The ribosomal silencing factor RsfS, a bacterial protein, posed a mixed chemical problem. At the site considered here, aliphatic and aromatic side chains lay among lysines, acidic residues and stretches of loop backbone. An antibody Fv had to cover nonpolar surface while finding partners for the polar groups it removed from water.

Target sequence: MNSSKLSKFIAKSMDGKKAENIIIINLKKIKNSVTDYFVLATGNSNIHIESIANGIEYDVFKKFNEKPWNKEGVNNSEWVLIDFINVVAHIFNPDTRETYNLEKLWGDGDLINNNNEKK

Starting Fv: VH: EVQLVESGGGLVQPGGSLKLSCAASGFTFSSSSMNWVRQAPGKGLEWVARIYTKKWNYDTYYADSVKDRFTISRDDSKNTAYLQMNNLKTEDTAVYYCARFRYSSEEFSFYWGQGTLVTVSS VL: QTVVTQEPSLTVSPGGTVTLTCGSSTGPGPYAGIRNWVQQKPGQAPRGLIGSTSNRLSGTPARFSGSLLGGKAALTLSGVQPEDEAEYYCLLPLVKSGVFGGGTKLTVL

Folding the sequences together gives this model.
């Protein structure tokens, strides 16, 4: 499974669920990295975040017959992580997105955006 | 080879001021966020301050214990980070480390200087 | 306020295996992929061991491995050597701060 293709597919699944601020972070050049890509998105409510997360799981299984290795934060719905081994999806509420700001934390290097929506 | 060299530590009375410097080499300083971390005698590590790069408008952040007394800054033309410490207290006594915590799509790295001792004592 | 929790001390025999854990008061959350491990031997400056949860930094022996374990970051030493006796800190880098755990003193007996 091509991790770049999976990352873009996940971003498209997020967009189909009306997720906001979708960003792809490429980690492939980092030696011994546990994953190749982060895909970040924002949902505007607990229900919306859950819908985005469930949508990703459904779409990836339907297209690629793959299930996540791990999921975290589903019950809290302030932040949800879905781990497909070589791609990790992160879905935040707006306050949590601002607080953790992974794109700024990882922003000492280049970012790969799905659609250049970051300014 | 990455090197971080702190200087400017010393003995100062309570209420005094010191300015620490961190001279950097072996990497592109202007593209790396920089941090100060301190360690009081016999104690653990405590993060003090961070400054981001020009890309992020040189945003600065501070631990609550030093906020409004300490100012982190950088001069990218000199490859140097600074920590201005004002209104020093005895609890600020520590070894102060400059640290580069790089989180990027191209590299993850975690370099420390050897530290400079600040003693705040009457 | 985020708190990072580590075991205060652990003991292991030479050649043994030990696992240090790093919990966060905010839970396993988005920080699972960004936990860092720092080694400090007596009288020395800190040294980075593991970044981004599992990335061995330059000069880190292969007997050190980082992972996730039950929603916590974990540092596992397999085949522990006497020179591994040190204090080990977990760092949680946040965009607006950094949080160190209290450190785990590892004793090799």
């Amino acid at each position: 499974m091509n991790s770049s293709k999976l990352s873009k597919f996940i971003a498209k699944s997020m967009d189909g669920k009306k997720a906001e601020n979708i960003i792809i972070i490429n980690l492939k050049k980092i030696k011994n990295s546990v994953t190749d890509y982060f895909v970040l998105a924002t949902g505007n409510s607990n229900i919306h975040i859950e819908s985005i997360a469930n949508g990703i799981e459904y779409d990836v299984f339907k297209k690629f017959n793959e299930k996540p290795w791990n999921k975290e934060g589903v019950n809290n719905s302030e932040w949800v992580l879905i781990d497909f081994i070589n791609v990790v999806a992160h879905i935040f509420n707006p306050d949590t997105r601002e607080t953790y700001n992974l794109e700024k934390l990882w922003g000492d290097g280049d970012l790969i955006n799905n659609n250049n929506e970051k300014k | 080879e990455v090197q971080l060299v702190e200087s400017g530590g010393g003995l100062v009375q309570p209420g005094g001021s010191l300015k620490l410097s961190c001279a950097a080499s072996g990497f592109t300083f202007s593209s790396s966020s920089m941090n100060w971390v301190r360690q009081a005698p016999g104690k653990g590590l405590e993060w003090v301050a961070r400054i981001y790069t020009k890309k992020w408008n040189y945003d600065t952040y501070y631990a609550d214990s030093v906020k409004d007394r300490f100012t982190i800054s950088r001069d990218d033309s000199k490859n140097t980070a600074y920590l201005q410490m004002n209104n020093l207290k005895t609890e600020d006594t520590a070894v102060y480390y400059c640290a580069r915590f790089r989180y990027s799509s191209e590299e993850f790295s975690f370099y420390w200087g050897q530290g400079t001792l600040v003693t705040v004592s009457s | 306020q985020t708190v990072v929790t580590q075991e205060p001390s652990l003991t292991v025999s030479p050649g043994g295996t030990v696992t240090l854990t790093c919990g966060s008061s905010t839970g396993p959350g988005p920080y699972a992929g960004i936990r860092n491990w720092v080694q400090q031997k007596p009288g020395q400056a800190p040294r980075g061991l593991i970044g981004s949860t599992s990335n061995r930094l330059s000069g880190t022996p292969a007997r050190f491995s980082g992972s996730l374990l039950g929603g916590k970051a974990a540092l596992t030493l397999s085949g522990v050597q006497p020179e591994d006796e040190a204090e080990y800190y977990c760092l949680l880098p946040l965009v607006k701060s950094g949080v160190f755990g209290g450190g785990t003193k590892l004793t090799v007996l």

All structures and outcomes here were computed predictions, and none was tested experimentally. Binder residues are marked HC (heavy chain) or LC (light chain), and unmarked residues belong to RsfS. Numbering runs sequentially along each chain, without an antibody scheme. Each variant was built on and compared with the reference, the best design up to that point, beginning with the starting Fv.

## Variant 1: HC position 105

HC Ser105His, in CDR-H3, left predicted affinity about the same and was not kept. The serine had only grazed Asn26, Lys29, Ile30 and Trp106, whereas the larger histidine rested against Lys29 and Asn114. HC Arg102 gained a salt bridge to Asp110 but stopped packing against Asp108, and HC Trp56 lost its packing with Gly107. Gains and losses may have cancelled.

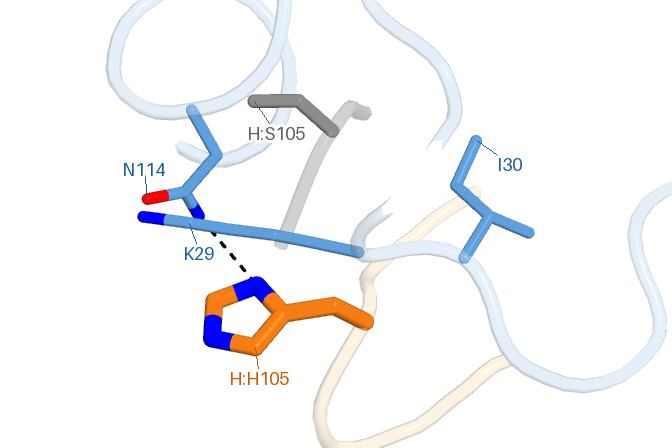
HC Ser105His near Lys29, Ile30 and Asn114, with the old binder overlaid on the new pose, the old side chain gray, the new one orange and target residues blue. In every panel, a dashed line is a polar contact in that particular model; a bond that most other predictions lack is treated as absent in the text.

## Variant 2: three loops

The calculation was essentially indifferent to HC Tyr52Thr + HC Glu106Asp + LC Tyr31Arg, so the reference stood. In CDR-L1, arginine replaced a tyrosine that had no stable contact, forming a salt bridge with Asp83 and hydrogen bonds to the backbone of Val34 and Ile85. In CDR-H2, threonine gave up most of the tyrosine's contact with Lys104, while the shortened CDR-H3 acid lost its already marginal contacts. The pose also shifted, and the individual effects could not be separated.

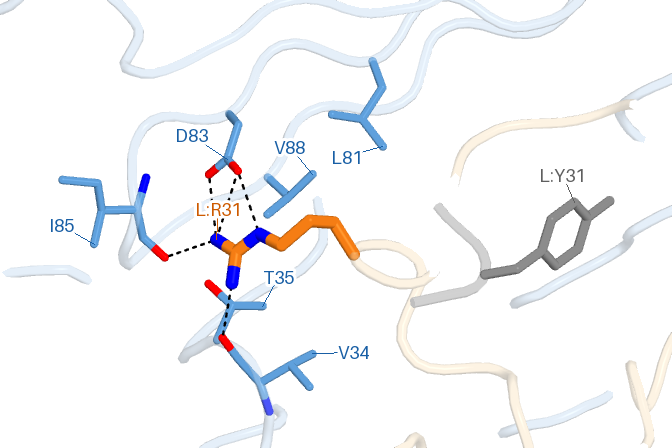
LC Tyr31Arg near Val34, Asp83 and Ile85, with the old binder overlaid on the new pose.

## Variant 3: HC position 102

Predicted affinity was lower with HC Arg102Glu. This CDR-H3 arginine had lain against Asp108, so reversing its charge probably set two carboxylates in opposition. The variant yielded no reliable pose in which to check that inference.

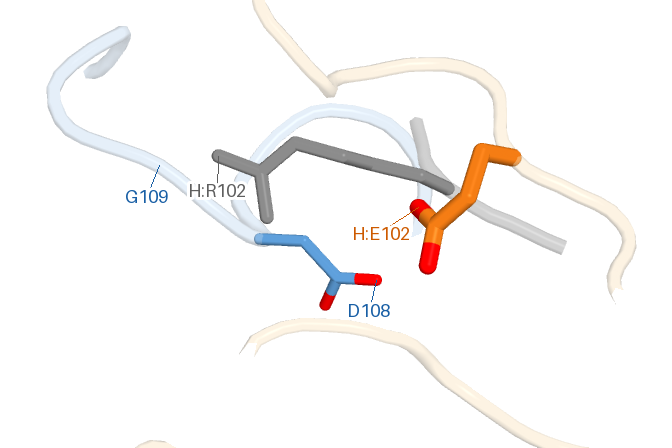
HC Arg102Glu with Asp108 and Gly109.

## Variant 4: HC position 108

HC Phe108Ile, in CDR-H3, was predicted to stabilize the complex, and this variant became the reference. Phenylalanine had made no lasting contact with the target, but isoleucine packed against Ile30 and Trp106. Both side chains are hydrophobic, so the gain likely came from shape, with a compact branched group fitting this nonpolar patch better than a flat ring.

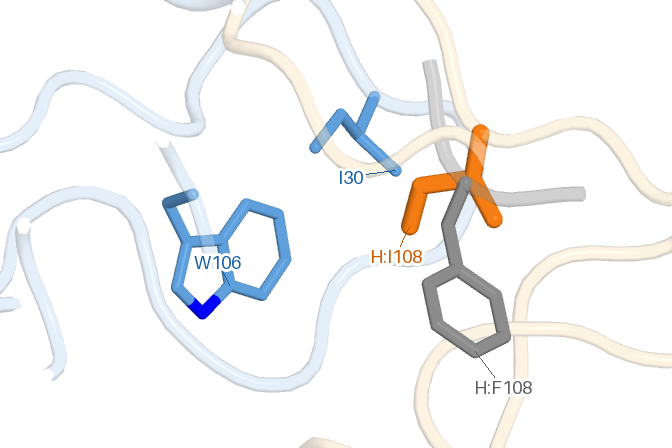
HC Phe108Ile with Ile30 and Trp106.

## Variant 5: LC position 28

LC Pro28Ala made no appreciable difference to predicted affinity and was set aside. Proline and alanine alike only brushed Glu72. Removing a proline can loosen a loop, but CDR-L1 apparently tolerated the change at this lightly engaged position.

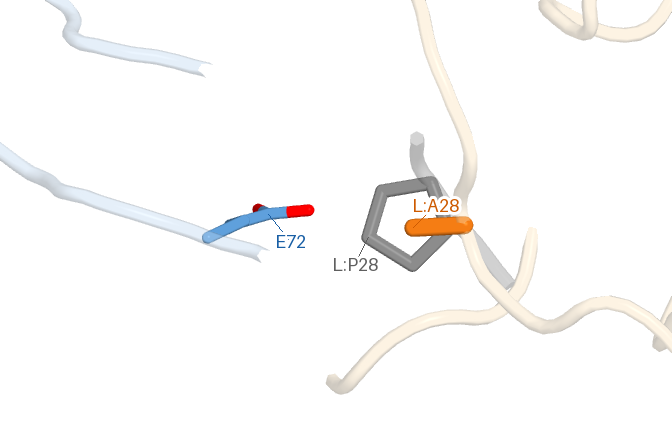
LC Pro28Ala beside Glu72.

## Variant 6: HC position 32

The calculation disfavored HC Ser32Arg, in CDR-H1. Like the serine, the arginine merely skimmed Asp108, and no salt bridge formed despite the opposite charges. LC Tyr31 gained packing with Val34 and Phe38, but HC Arg102 lost its packing with Asp108, as did LC Asn55 with Ile30. The bulky side chain may have disturbed existing contacts without adding a useful one of its own.

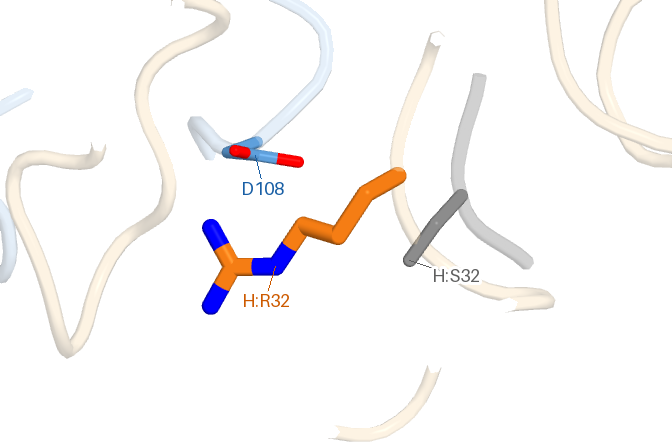
HC Ser32Arg beside Asp108.

## Variant 7: HC position 56

HC Trp56Tyr, in CDR-H2, was predicted to destabilize the complex. Tryptophan had covered the helical residues Glu103 and Lys104, while tyrosine covered only Lys104. Packing between HC Ser104 and Asp108 also disappeared. Glutamate and lysine carry nonpolar methylene groups beneath their charges, and the broader indole probably spanned these better.

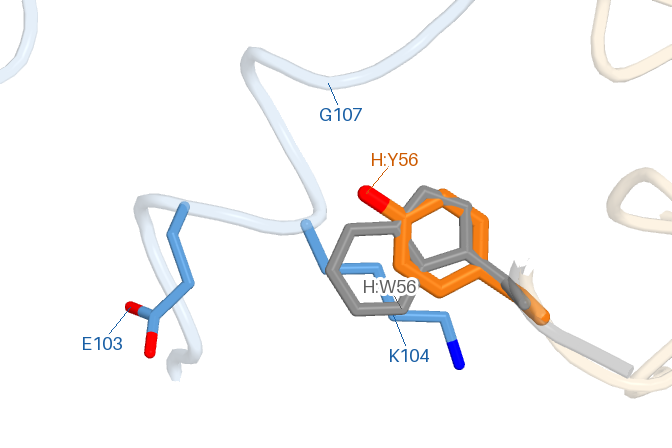
HC Trp56Tyr with Glu103, Lys104 and Gly107.

## Variant 8: CDR-H2 and CDR-L3

With HC Thr53Ser + LC Pro93Leu + LC Leu94Met, predicted affinity was higher, and all three substitutions entered the reference. Their own contacts did not explain this: HC position 53 still had no stable partner, and both CDR-L3 positions remained at the fringe of Leu105.

Elsewhere, the HC Ser33 backbone gained a hydrogen bond to Asp108, HC Trp56 gained one to the Gly107 backbone, and LC Tyr31 settled against Phe38. Packing was lost between HC Ser104 and Asp108 and between LC Val95 and Leu105. The benefit may have been indirect, through loop geometry, and no single substitution could be credited.

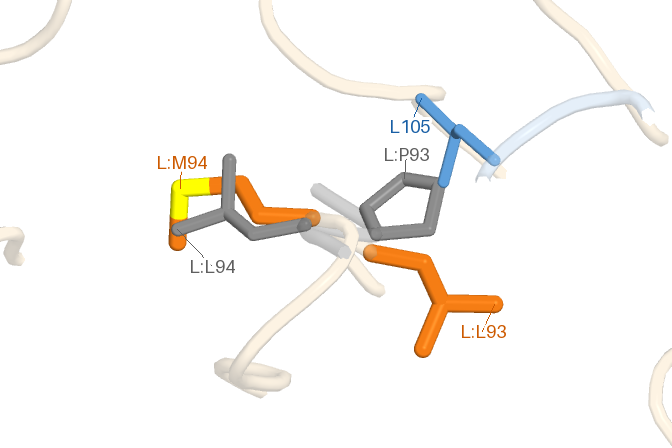
LC Pro93Leu + LC Leu94Met beside Leu105.

## Variant 9: CDR-H2 and CDR-H3

HC Tyr52Asp + HC Tyr103His + HC Ser104Val lowered predicted affinity. Aspartate replaced aromatic packing against Lys104 with a salt bridge. Histidine bonded to the Leu105 backbone, giving up the tyrosine's packing with Trp106 and its main-chain hydrogen bond with Asp108. Valine engaged Asp108, Asp110 and Leu111, where serine had made only glancing contacts.

LC Tyr31 gained contacts too, but HC Ser33 lost its backbone bond to Asp108, and HC Trp56 lost both its Glu103 packing and its Gly107 bond. Polar interactions must repay the cost of shedding water, and the new ones perhaps could not also offset these losses.

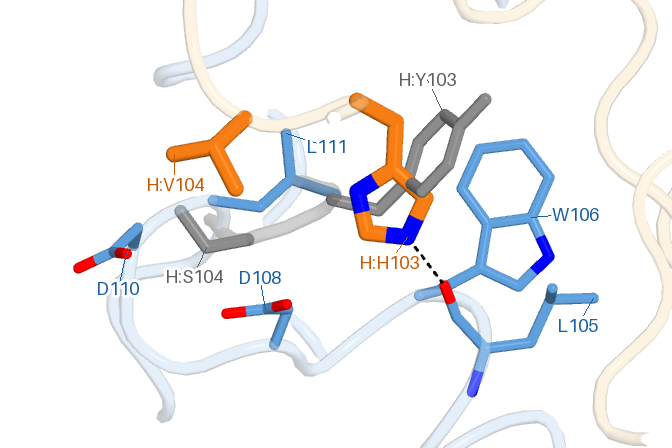
HC Tyr103His + HC Ser104Val with Leu105, Trp106, Asp108, Asp110 and Leu111.

## Variant 10: HC position 104

HC Ser104Lys was favored by the calculation and carried forward. Serine had lightly touched Ile30, Trp106 and Asp108, whereas lysine lay against Gly109. Nearby in CDR-H3, HC Arg102 gained a hydrogen bond to the Asp108 backbone, and HC Ser105 packed against Lys29 and bonded through its own backbone to Asp110.

In exchange, HC Tyr103 lost its main-chain bond with Asp108, HC Glu106 its salt bridge with Lys29, and HC Ile108 its packing with Trp106. A positive charge plausibly suited this acidic target loop, although the new lysine formed no salt bridge.

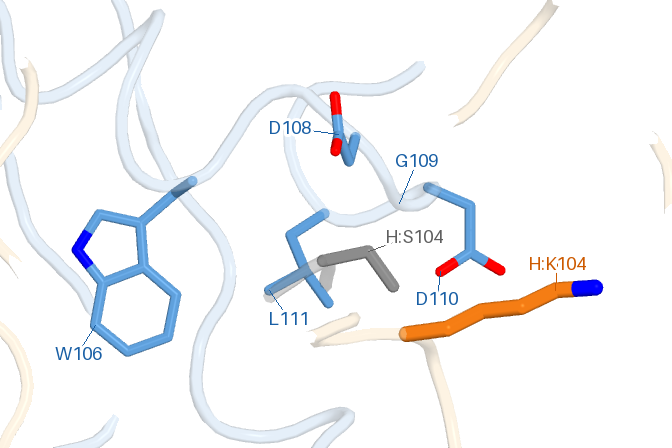
HC Ser104Lys with Trp106, Asp108, Gly109 and Asp110.

## Variant 11: HC position 56

On the updated reference, HC Trp56Tyr gave much lower predicted affinity. Tyrosine kept the tryptophan's packing with Lys104 and Gly107 and hydrogen-bonded to the Gly107 backbone, but HC Lys55 lost its own bond to that backbone. As in variant 7, packing with Glu103 vanished, again suggesting that the reach of the ring mattered.

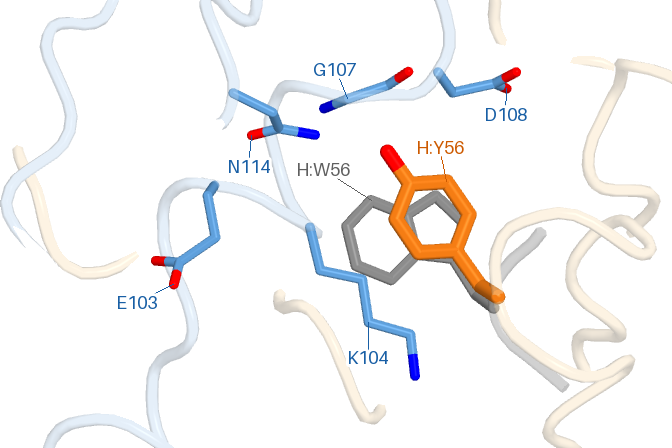
HC Trp56Tyr with Glu103, Lys104, Gly107 and Asp108.

## Variant 12: LC position 95

LC Val95Ile, in CDR-L3, was predicted to destabilize the complex severely. Valine had nestled among Tyr100, Asn101, Lys104 and Leu105. Isoleucine adds just one methylene group, which may have been too much for such close surroundings. Crowding remained a conjecture, because the variant could not be placed on the target with confidence.

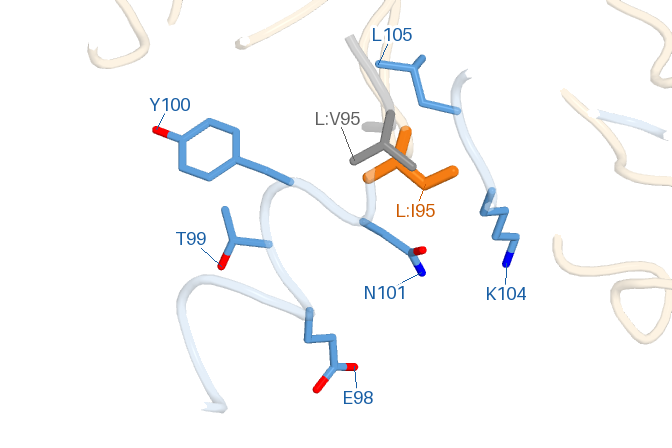
LC Val95Ile with Tyr100, Asn101, Lys104 and Leu105.

## Variant 13: HC position 105

HC Ser105His was strongly disfavored by the calculation on this reference. Histidine retained the serine's packing with Lys29 but lost the backbone hydrogen bond to Asp110. HC Arg102 also lost its bond to Asp108, HC Tyr103 its packing with Trp106, and HC Asp59 its packing with Lys104. The same substitution had been neutral in variant 1, when the serine was scarcely engaged. Its cost therefore seemed to depend on the contacts CDR-H3 had since formed.

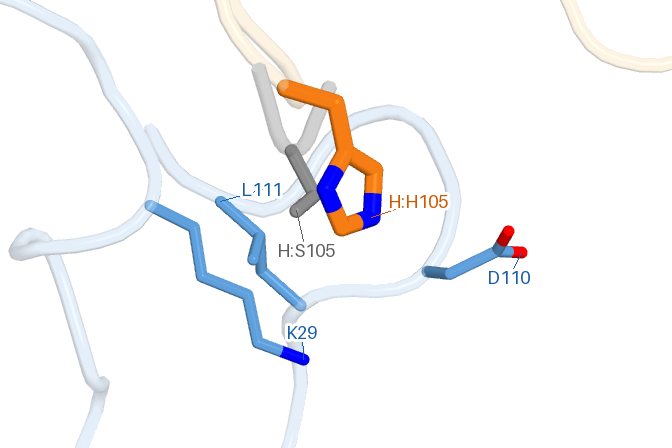
HC Ser105His with Lys29, Asp110 and Leu111.

## Variant 14: HC position 56

HC Trp56Asp sharply lowered predicted affinity. Of the tryptophan's partners, Glu103, Lys104 and Gly107, aspartate kept only Lys104, without forming a salt bridge. LC Asn55 gained packing with Asn32, but HC Ser33 lost its backbone bond to Asp108, HC Lys55 its bond to Gly107, and HC Asp59 its packing with Lys104. Lost ring surface was the likely cause, perhaps compounded by repulsion from Glu103.

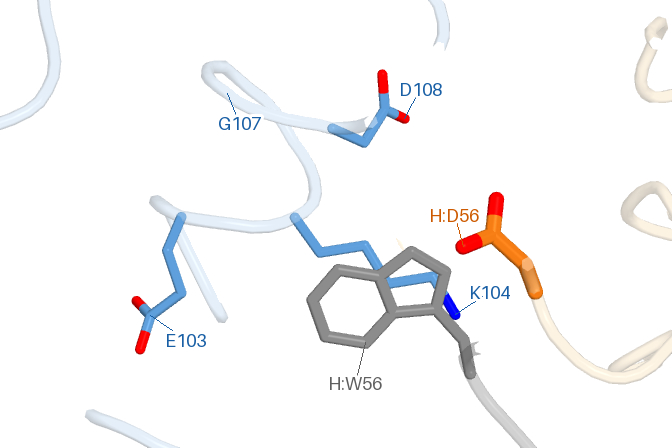
HC Trp56Asp with Glu103, Lys104, Gly107 and Asp108.

## Variant 15: three loops

HC Ser33Arg + HC Ser105Tyr + LC Val95Arg was predicted to destabilize the complex greatly. In the reference, HC Ser33 had bonded to Asp108 through both side chain and backbone, HC Ser105 had engaged Lys29 and Asp110, and LC Val95 had sat between Tyr100, Asn101, Lys104 and Leu105. Each replacement was much larger, making crowding plausible, but no dependable pose emerged and the blame could not be apportioned.

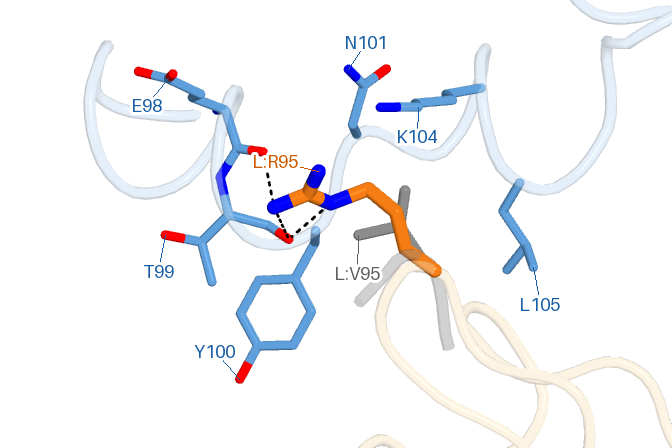
LC Val95Arg with Glu98, Tyr100, Asn101, Lys104 and Leu105.

## The design and its site

Variant 10 was the best overall, with predicted affinity far above that of the start and a confidently modelled interface. It carried HC Thr53Ser + HC Ser104Lys + HC Phe108Ile + LC Pro93Leu + LC Leu94Met.

Final Fv: VH: EVQLVESGGGLVQPGGSLKLSCAASGFTFSSSSMNWVRQAPGKGLEWVARIYSKKWNYDTYYADSVKDRFTISRDDSKNTAYLQMNNLKTEDTAVYYCARFRYKSEEISFYWGQGTLVTVSS VL: QTVVTQEPSLTVSPGGTVTLTCGSSTGPGPYAGIRNWVQQKPGQAPRGLIGSTSNRLSGTPARFSGSLLGGKAALTLSGVQPEDEAEYYCLLLMVKSGVFGGGTKLTVL

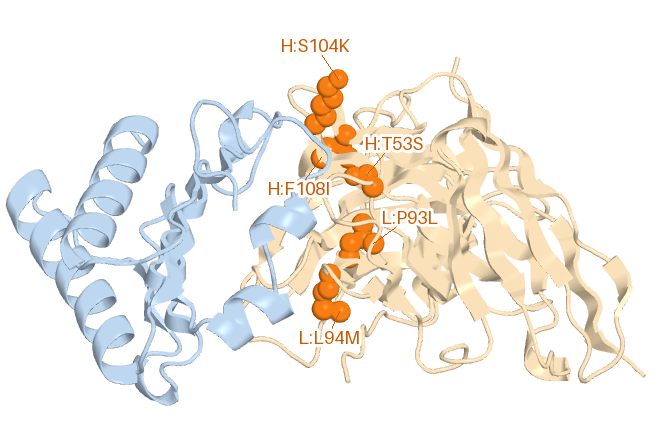
The final complex, with RsfS pale blue, the binder pale orange and side chains that differ from the start as orange spheres.

Around Glu103, Lys104 and Gly107, the predictions favored a broad aromatic surface, supplied by HC Trp56. HC Tyr52, HC Asp59 and HC Tyr61 further surrounded Lys104 with packing, a salt bridge and a hydrogen bond. Along the acidic loop from Asp108 to Asp110, they favored the basic HC Arg102 and HC Lys104, together with small hydrogen-bonding residues, HC Ser33 and HC Ser105.

On nonpolar surfaces, they favored well-fitted hydrophobic groups: HC Ile108 against Ile30, and LC Val95 beside Tyr100 and Leu105. The best model also placed HC Tyr103 and LC Ile34 against Trp106, and LC Tyr31 against Phe38, Leu81, Val88 and His90, although no variant isolated these contributions.

The calculations argued against shrinking HC Trp56, reversing the charge of HC Arg102, placing arginine at HC position 32, and enlarging either LC Val95 or an already engaged HC Ser105.